Scientist: A lysine stands out on one helix of this site, next to a leucine and one turn from an isoleucine. The target is a phosphopantetheine-binding protein from Actinomycetes, possibly a single domain of it, and the binder is a nanobody.

Target sequence: MDESKKVQTMESSPRSHSADLDFSGSADVLELVRSVWRDVLDFEPDDDIGFFDSGGDSHLLFVLVDRLSKASGQKLKTIEVLKADTVSGQADLLIRLRQAQPENSTDDS

Starting nanobody: QVQLVESGGGLVQPGGRLRLSCAASGFISSIKIMQWYRQSPGTERELVAAIFFRPDLTDYGDSVKGRFTISRDNAKTTVYLEMNSLKPEDTATYYCSAFIGGRDYWGRGTQVTVSS

Predicted complex (target, then binder):
């Protein structure tokens, strides 16, 4: 009972398949984004409600973009963050950007 | 459901100026972001400028900062790109884009050629 919310989230399931499969990369990124939003907004965000509908403003957006960039190691553009305006959308954005950066993880040249 | 029409492209000498316009029509009340992108032959498409409906914010590509200005009219149905101090490197097809419902909608593009 004490873990019902956490057990039903992906990060508490040990490398599940289907719903509890190996989402370690995706679940790690989702929790990273969620934690940044929590710090910026000072409350637990809903993964699917937009930043400005969650109480964000233009000043906090500046902070969000900066902190997401630092936490992810990505140089995020404000337009990318605004297009992916939810926690879930920004997690997906970060995953896509990692996959598009061969210089970070490959000997490609 | 959204149609974007660019205009204002043309041939101009280095150091010159142009103003591009993008008229949006159709289901425009849900537009959150309007943008200008450009693409030269043999290159990837790159962001030039973006304007956000909320917050009221603009963003620019590094190569055009201080030379280009994006703006919109009061009805927010037309977006402009003021292009000053044009360089040969600015030669490209310029595309207007609107972001609606998680998707980008594109205009057909207008050609800008900067040549002596």
């Amino acid at each position: 009972m004490d873990e019902s919310k956490k057990v039903q989230t992906m990060e508490s399931s040990p490398r599940s398949h289907s719903a509890d499969l190996d989402f370690s990369g995706s679940a790690d990124v989702l929790e990273l984004v969620r934690s940044v939003w929590r710090d910026v907004l000072d409350f637990e965000p809903d993964d699917d409600i937009g930043f400005f509908d969650s109480g964000g403003d233009s000043h906090l957006l500046f902070v969000l973009v900066d902190r997401l960039s630092k936490a992810s190691g990505q140089k995020l553009k404000t337009i990318e963050v605004l297009k992916a305006d939810t926690v879930s959308g920004q997690a997906d954005l970060l995953i896509r950007l990692r996959q598009a950066q061969p210089e970070n993880s490959t000997d490609d040249s | 459901q959204v149609q974007l029409v660019e205009s204002g492209g043309g041939l101009v000498q280095p150091g010159g100026r142009l103003r591009l316009s993008c008229a949006a029509s159709g289901f425009i009340s849900s537009i959150k972001i309007m943008q200008w992108y450009r693409q030269s032959p043999g290159t990837e498409r790159e962001l030039v400028a973006a304007i956000f409906f909320r917050p009221d914010l603009t963003d620019y590509g590094d190569s055009v900062k201080g030379r280009f200005t994006i703006s919109r009219d009061n009805a927010k149905t037309t977006v402009y790109l003021e292009m000053n101090s044009l360089k040969p490197e600015d030669t490209a097809t310029y595309y207007c884009s609107a972001f609606i419902g998680g998707r980008d909608y594109w205009g057909r593009g207008t050609q800008v050629t900067v040549s002596s």

How do the two meet?

Colleague: Every structure and binding outcome here is computed, with no measurement behind it. Numbering runs sequentially along each chain, without an antibody scheme. That lysine is the target's Lys83. From the binder, Gln35 in CDR1 hydrogen-bonds to it, while in CDR3 Phe99 lies against it and Asp104 forms a salt bridge. The binder's Ile33, Leu47, Ala50 and Phe52 cover the target's Ile79 and Leu82 between them, and its Lys32 pairs with the target's Asp85.

Scientist: What happens with R54I in CDR2 and F99V in CDR3?

Colleague: The mutant ranks far lower than the start and has no reliable pose. Isoleucine cannot keep Arg54's salt bridge to the target's Asp53, and valine offers Lys83 much less surface than a phenyl ring. Either loss could be responsible.

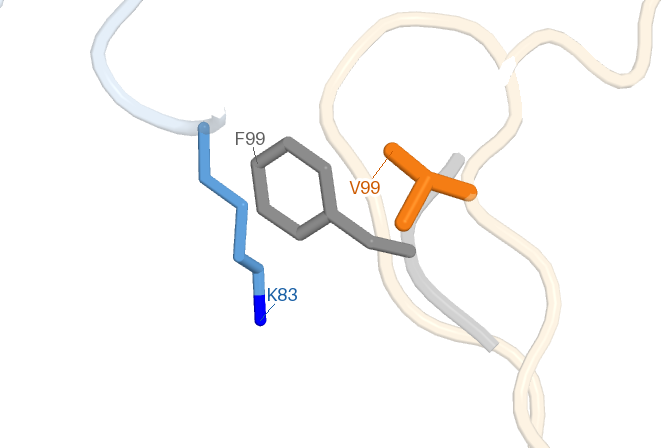
F99V beside the target's Lys83, with the old side chain gray, the new one orange and target residues blue. Dashes in these pictures mark polar contacts in a single prediction; some don't hold up in repeat predictions, and the text doesn't count them.

Scientist: And R54K with F99Q?

Colleague: These are computed to be strongly unfavorable, leaving the docking uncertain. Lysine preserves the charge facing the target's Asp53, but with less reach than arginine, and glutamine puts a polar group where a ring met Lys83. Keeping that charge is not enough in this pair.

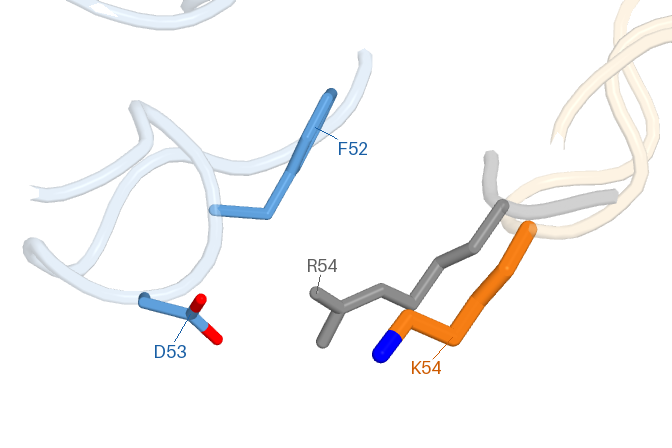
R54K near the target's Phe52 and Asp53, with the mutant overlaid on the earlier pose.

Scientist: What about Q35F in CDR1 with P55F in CDR2?

Colleague: They are expected to reduce affinity sharply, and no dependable pose emerges. Phenylalanine cannot make Gln35's hydrogen bond to the target's Lys83. Pro55 rested on the target's Phe52, and replacing it changes both bulk and loop flexibility. The two effects cannot be separated.

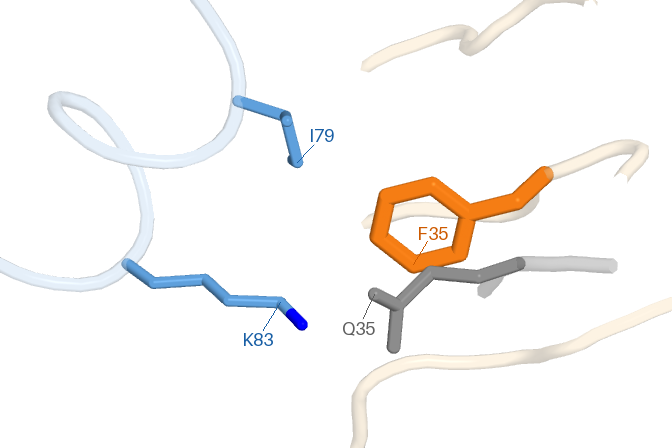
Q35F with the target's Ile79 and Lys83.

Scientist: How do Q35E and F99W fare?

Colleague: This mutant ranks lower than the start. Glutamate could in principle turn the hydrogen bond with Lys83 into a salt bridge, and tryptophan could offer it a broader ring. The pose is too uncertain to show either contact.

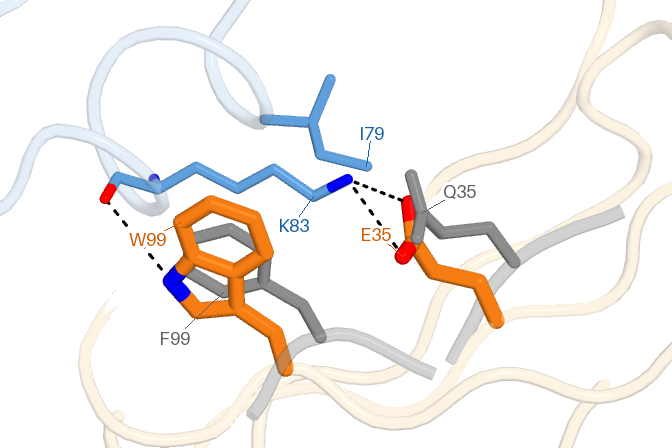
Q35E and F99W near the target's Ile79 and Lys83.

Scientist: Suppose we take P55R with G102N in CDR3?

Colleague: The modelled interface improves, making this the best design so far. Arg55 lies against the target's Phe52 as proline did, a contact that suits arginine's long chain and flat tip. Asn102 grazes Lys83, where glycine had no steady contact. Elsewhere, the binder's Leu47 leaves Ile79, while its Asp59 gains hydrogen bonds to the target backbone at Thr78 and Ile79. Those bonds may explain the gain, but neither replacement can be credited alone.

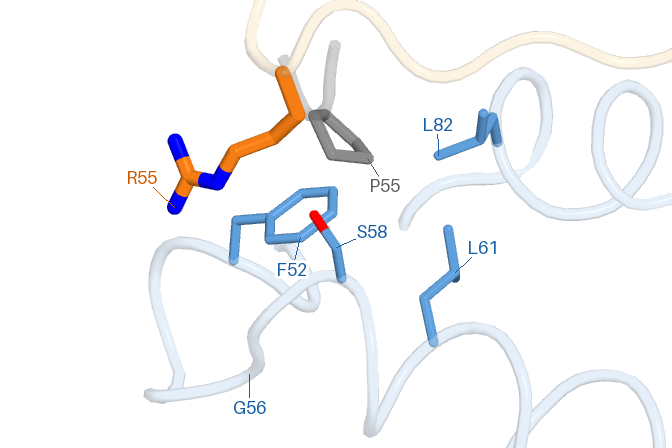
P55R with the target's Phe52, Gly56, Ser58, Leu61 and Leu82.

Scientist: On that design, what do F52D and F53L in CDR2 do?

Colleague: They are computed to be favorable, and both join the best design so far. The binder's Phe52 touched the target's Phe52 and Leu82, whereas aspartate only brushes Leu82. Position 53 has no steady contact before or after. The binder's Leu57 now reaches Leu82 and its Asp59 settles against Thr78, although Arg54 loses its salt bridge to the target's Asp53. Removing a ring may let the rest of the loop sit closer.

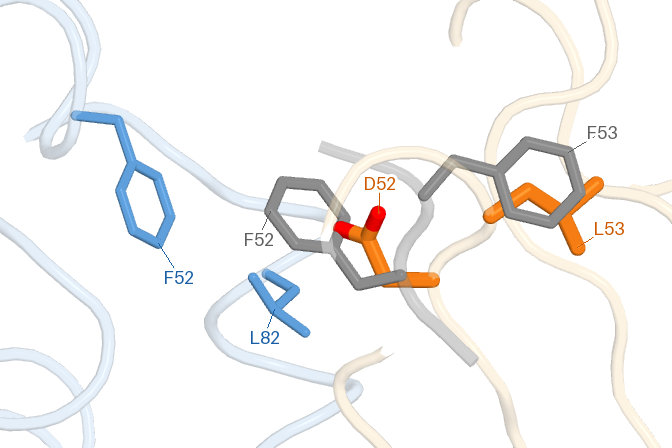
F52D and F53L near the target's Phe52 and Leu82.

Scientist: What does D59W do by itself, in CDR2?

Colleague: The modelled interface deteriorates badly. Tryptophan touches the target's Thr78, Ile79 and Leu82, but both of Asp59's hydrogen bonds to the target backbone disappear. The binder's Ala50 also loses Ile79, while Leu57 picks up the target's Phe52. I infer that a compact acceptor for backbone NH groups is worth more here than added hydrophobic surface.

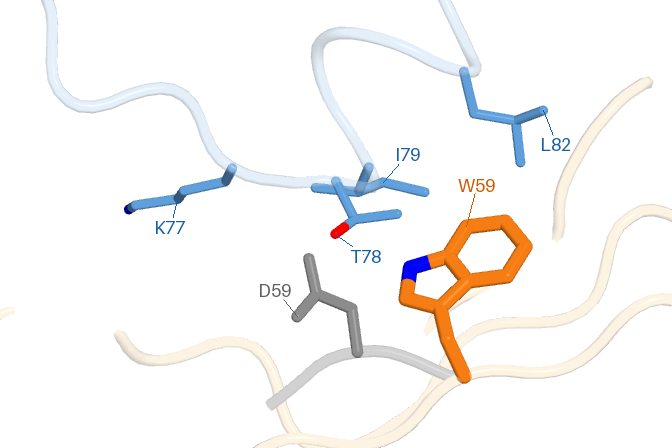
D59W with the target's Lys77, Thr78, Ile79 and Leu82.

Scientist: And D59H together with F99W?

Colleague: That mutant ranks far below the best design so far. Histidine keeps only a contact with the target's Thr78, without the backbone bonds, while Trp99 still meets Lys83. The pose shifts: the binder's Ala50 leaves Ile79, and Leu57 gives up Leu82 and gains the target's Phe52. The lost bonds are a plausible cause, though Trp99 may contribute.

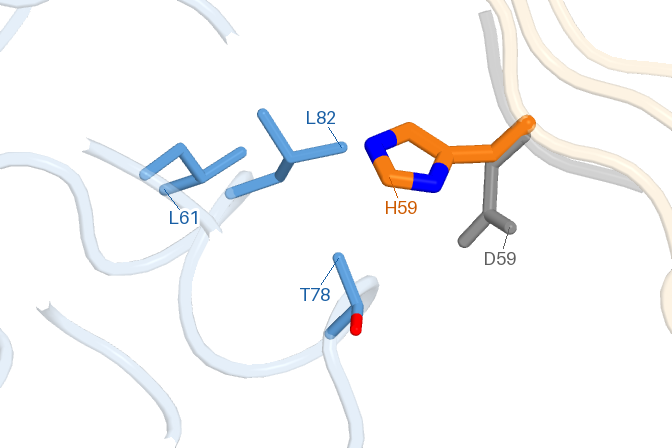
D59H with the target's Leu61, Thr78 and Leu82, the old binder overlaid on the new pose.

Scientist: What if D59W comes with L57N, also in CDR2?

Colleague: A large reduction in affinity is expected, with no trustworthy pose. Leu57 lay against the target's Ser58, Phe62 and Leu82, a mostly nonpolar patch that should suit asparagine poorly. But D59W is very unfavorable alone, so the cost of L57N is unknown.

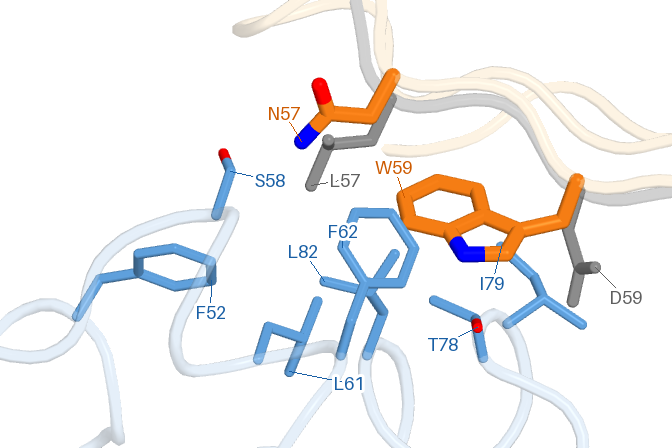
D59W and L57N overlaid on the earlier pose, near the target's Phe62, Thr78, Ile79 and Leu82.

Scientist: How about A50S, at the start of CDR2?

Colleague: It is computed to be highly unfavorable. Serine touches the target's Ile79 just as alanine does, so the contacts do not explain the drop. Perhaps the hydroxyl gives up water without finding a partner on that hydrocarbon side chain.

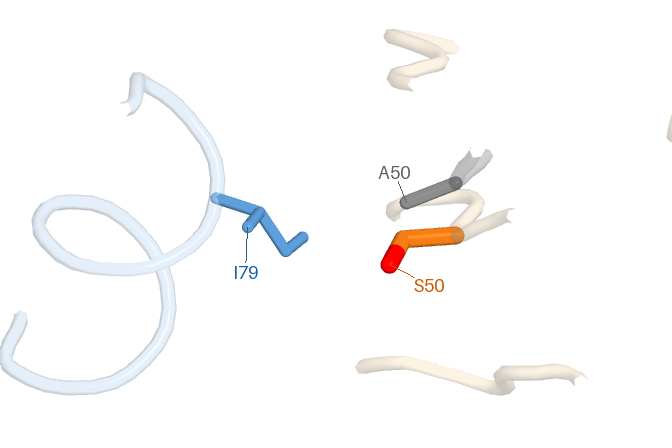
A50S beside the target's Ile79.

Scientist: What comes of R55F with D59W?

Colleague: The modelled interface deteriorates greatly. Phe55 keeps arginine's contact with the target's Phe52, but Trp59 touches only Leu82 and lacks the backbone bonds. In a shifted pose, the binder's Tyr37 gains a hydrogen bond to Lys83, while Ala50 loses Ile79 and Leu57 loses Leu82. D59W could account for the drop on its own.

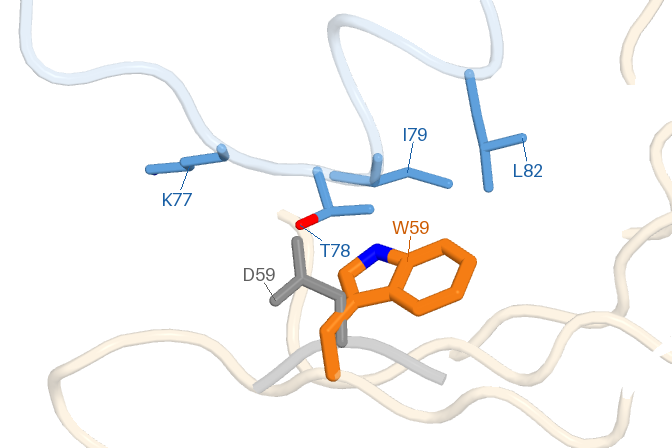
D59W in this mutant, with the target's Lys77, Thr78, Ile79 and Leu82.

Scientist: And R55V with D104Q in CDR3?

Colleague: The pair ranks much lower, and its placement on the target is unresolved. Glutamine removes the charge behind Asp104's salt bridge to Lys83, and valine has far less reach than arginine toward the target's Phe52. Either could matter.

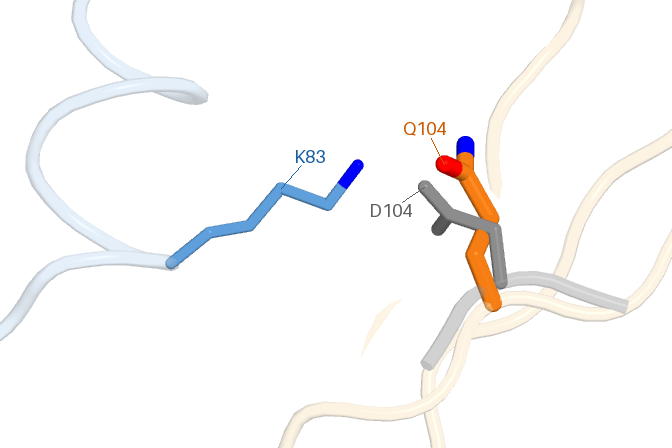
D104Q near the target's Lys83, with the mutant overlaid on the earlier pose.

Scientist: What does the single replacement L57I do?

Colleague: It is expected to enhance affinity, and it is carried into the best design so far. Isoleucine touches the same target residues as leucine, Ser58, Phe62 and Leu82, so the contacts alone give no explanation. Branching nearer the backbone might fit the patch better or steady the loop.

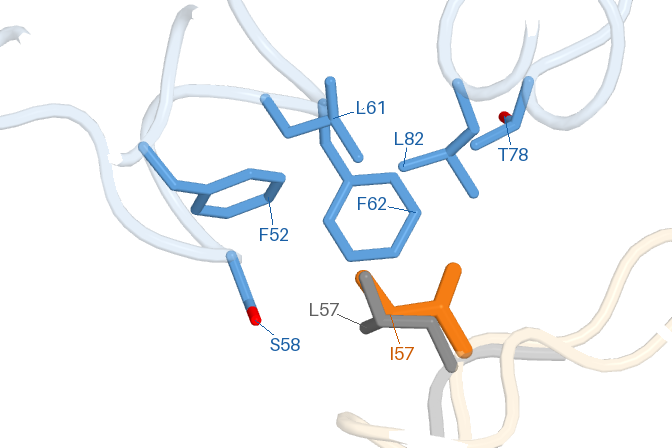
L57I among the target's Phe52, Ser58, Leu61, Phe62, Thr78 and Leu82.

Scientist: What about I28T in CDR1 with D52E?

Colleague: The ranking is essentially unchanged, so neither is kept. Binder position 28 has no steady contact with either side chain. Glu52 lies more fully against the target's Leu82 than the shorter aspartate, with no evident benefit in this pair.

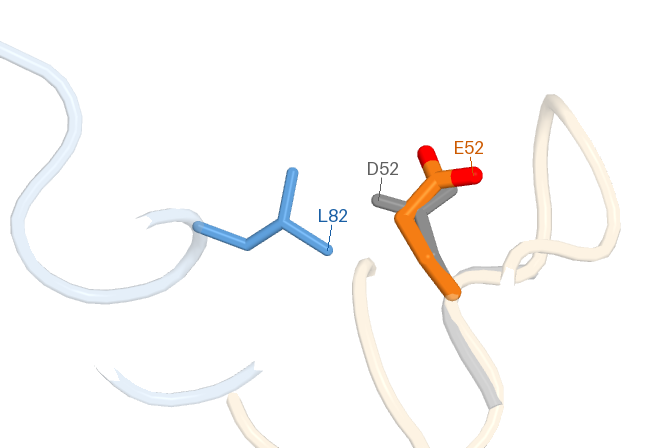
D52E beside the target's Leu82.

Scientist: How does D59Y with F99D turn out?

Colleague: It is computed to be very unfavorable, without a credible pose. In the best design so far, Asp59 forms a salt bridge with the target's Lys77 as well as its backbone bonds, and tyrosine has neither the charge nor the shape to copy that. Asp99 could attract Lys83, but gives up the ring that lay against it. Both changes may count.

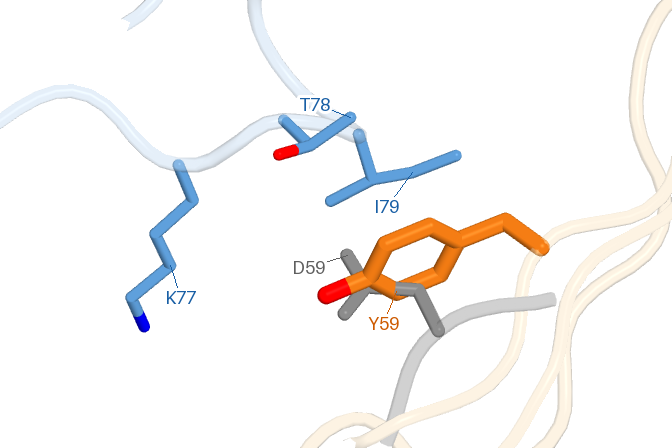
D59Y with the target's Lys77, Thr78 and Ile79.

Scientist: And A50K with D104G?

Colleague: Affinity is expected to fall steeply, and the docking is unreliable. Lysine puts a long, charged chain where a methyl group met the target's Ile79, and glycine deletes the salt bridge to Lys83. Like A50S, this fits a preference for a nonpolar residue at 50, though here the lost charge is an equally plausible cause.

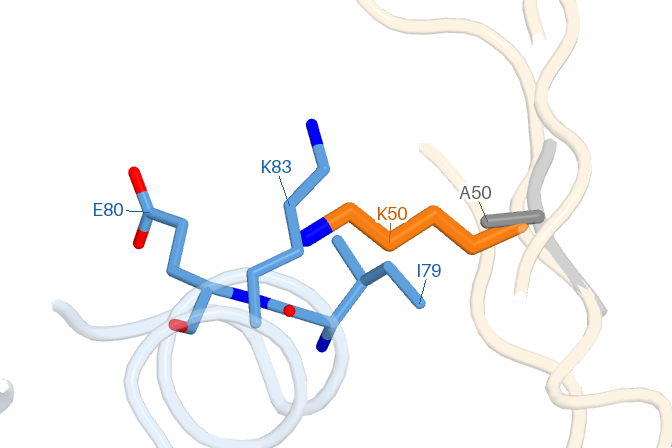
A50K overlaid on the earlier pose, near the target's Ile79, Glu80 and Lys83.

Scientist: What happens with F99T and D104W?

Colleague: This mutant ranks far lower and yields no convincing pose. The target's Lys83 loses both the ring along its chain and the carboxylate at its tip. Tryptophan at 104 evidently does not compensate, though the two losses cannot be weighed separately.

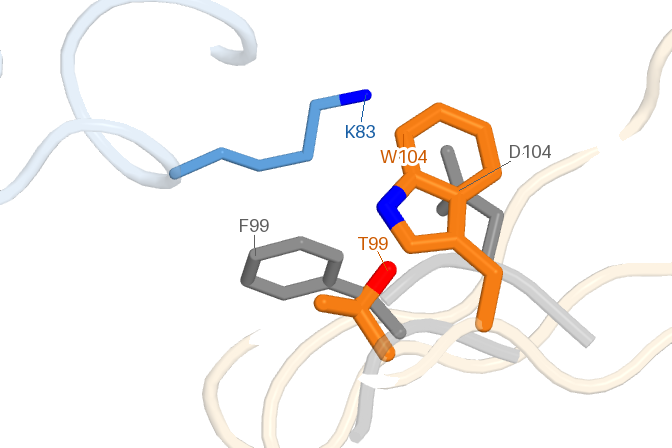
D104W and F99T around the target's Lys83.

Scientist: Which design comes out best overall?

Colleague: The one carrying F52D, F53L, P55R, L57I and G102N. It ranks far higher than the start, and its predicted interface is moderately confident.

Final nanobody: QVQLVESGGGLVQPGGRLRLSCAASGFISSIKIMQWYRQSPGTERELVAAIDLRRDITDYGDSVKGRFTISRDNAKTTVYLEMNSLKPEDTATYYCSAFIGNRDYWGRGTQVTVSS

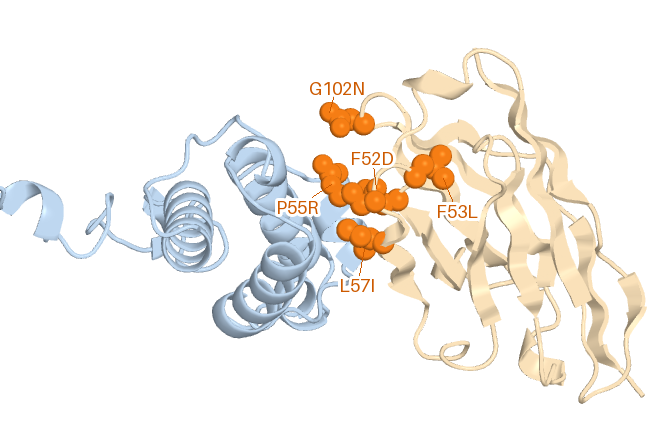
The final complex, with the target pale blue, the binder pale orange and side chains that differ from the start as orange spheres.

Scientist: So what does this target want from a binder?

Colleague: The predictions favor aspartate at binder position 59, bonding to the target backbone at Thr78 and Ile79 and pairing with Lys77. That lysine also meets the binder's Asp62 and the backbone of its Tyr60. Around the target's Lys83, they favor keeping the amide of Gln35, the ring of Phe99 and the charge of Asp104, although these three were only changed in pairs.

For the hydrophobic surface, they favor Ala50 against the target's Ile79 and isoleucine over leucine at 57, against Phe62 and Leu82. Ile33, never varied, spans Ile79, Leu82 and Lys83. Arg55 is accommodated on the target's Phe52, and binder position 52 accepts an acidic side chain in place of its ring. The predictions argue against aromatic side chains at 59, polar ones at 50, and stripping Lys83 of its partners.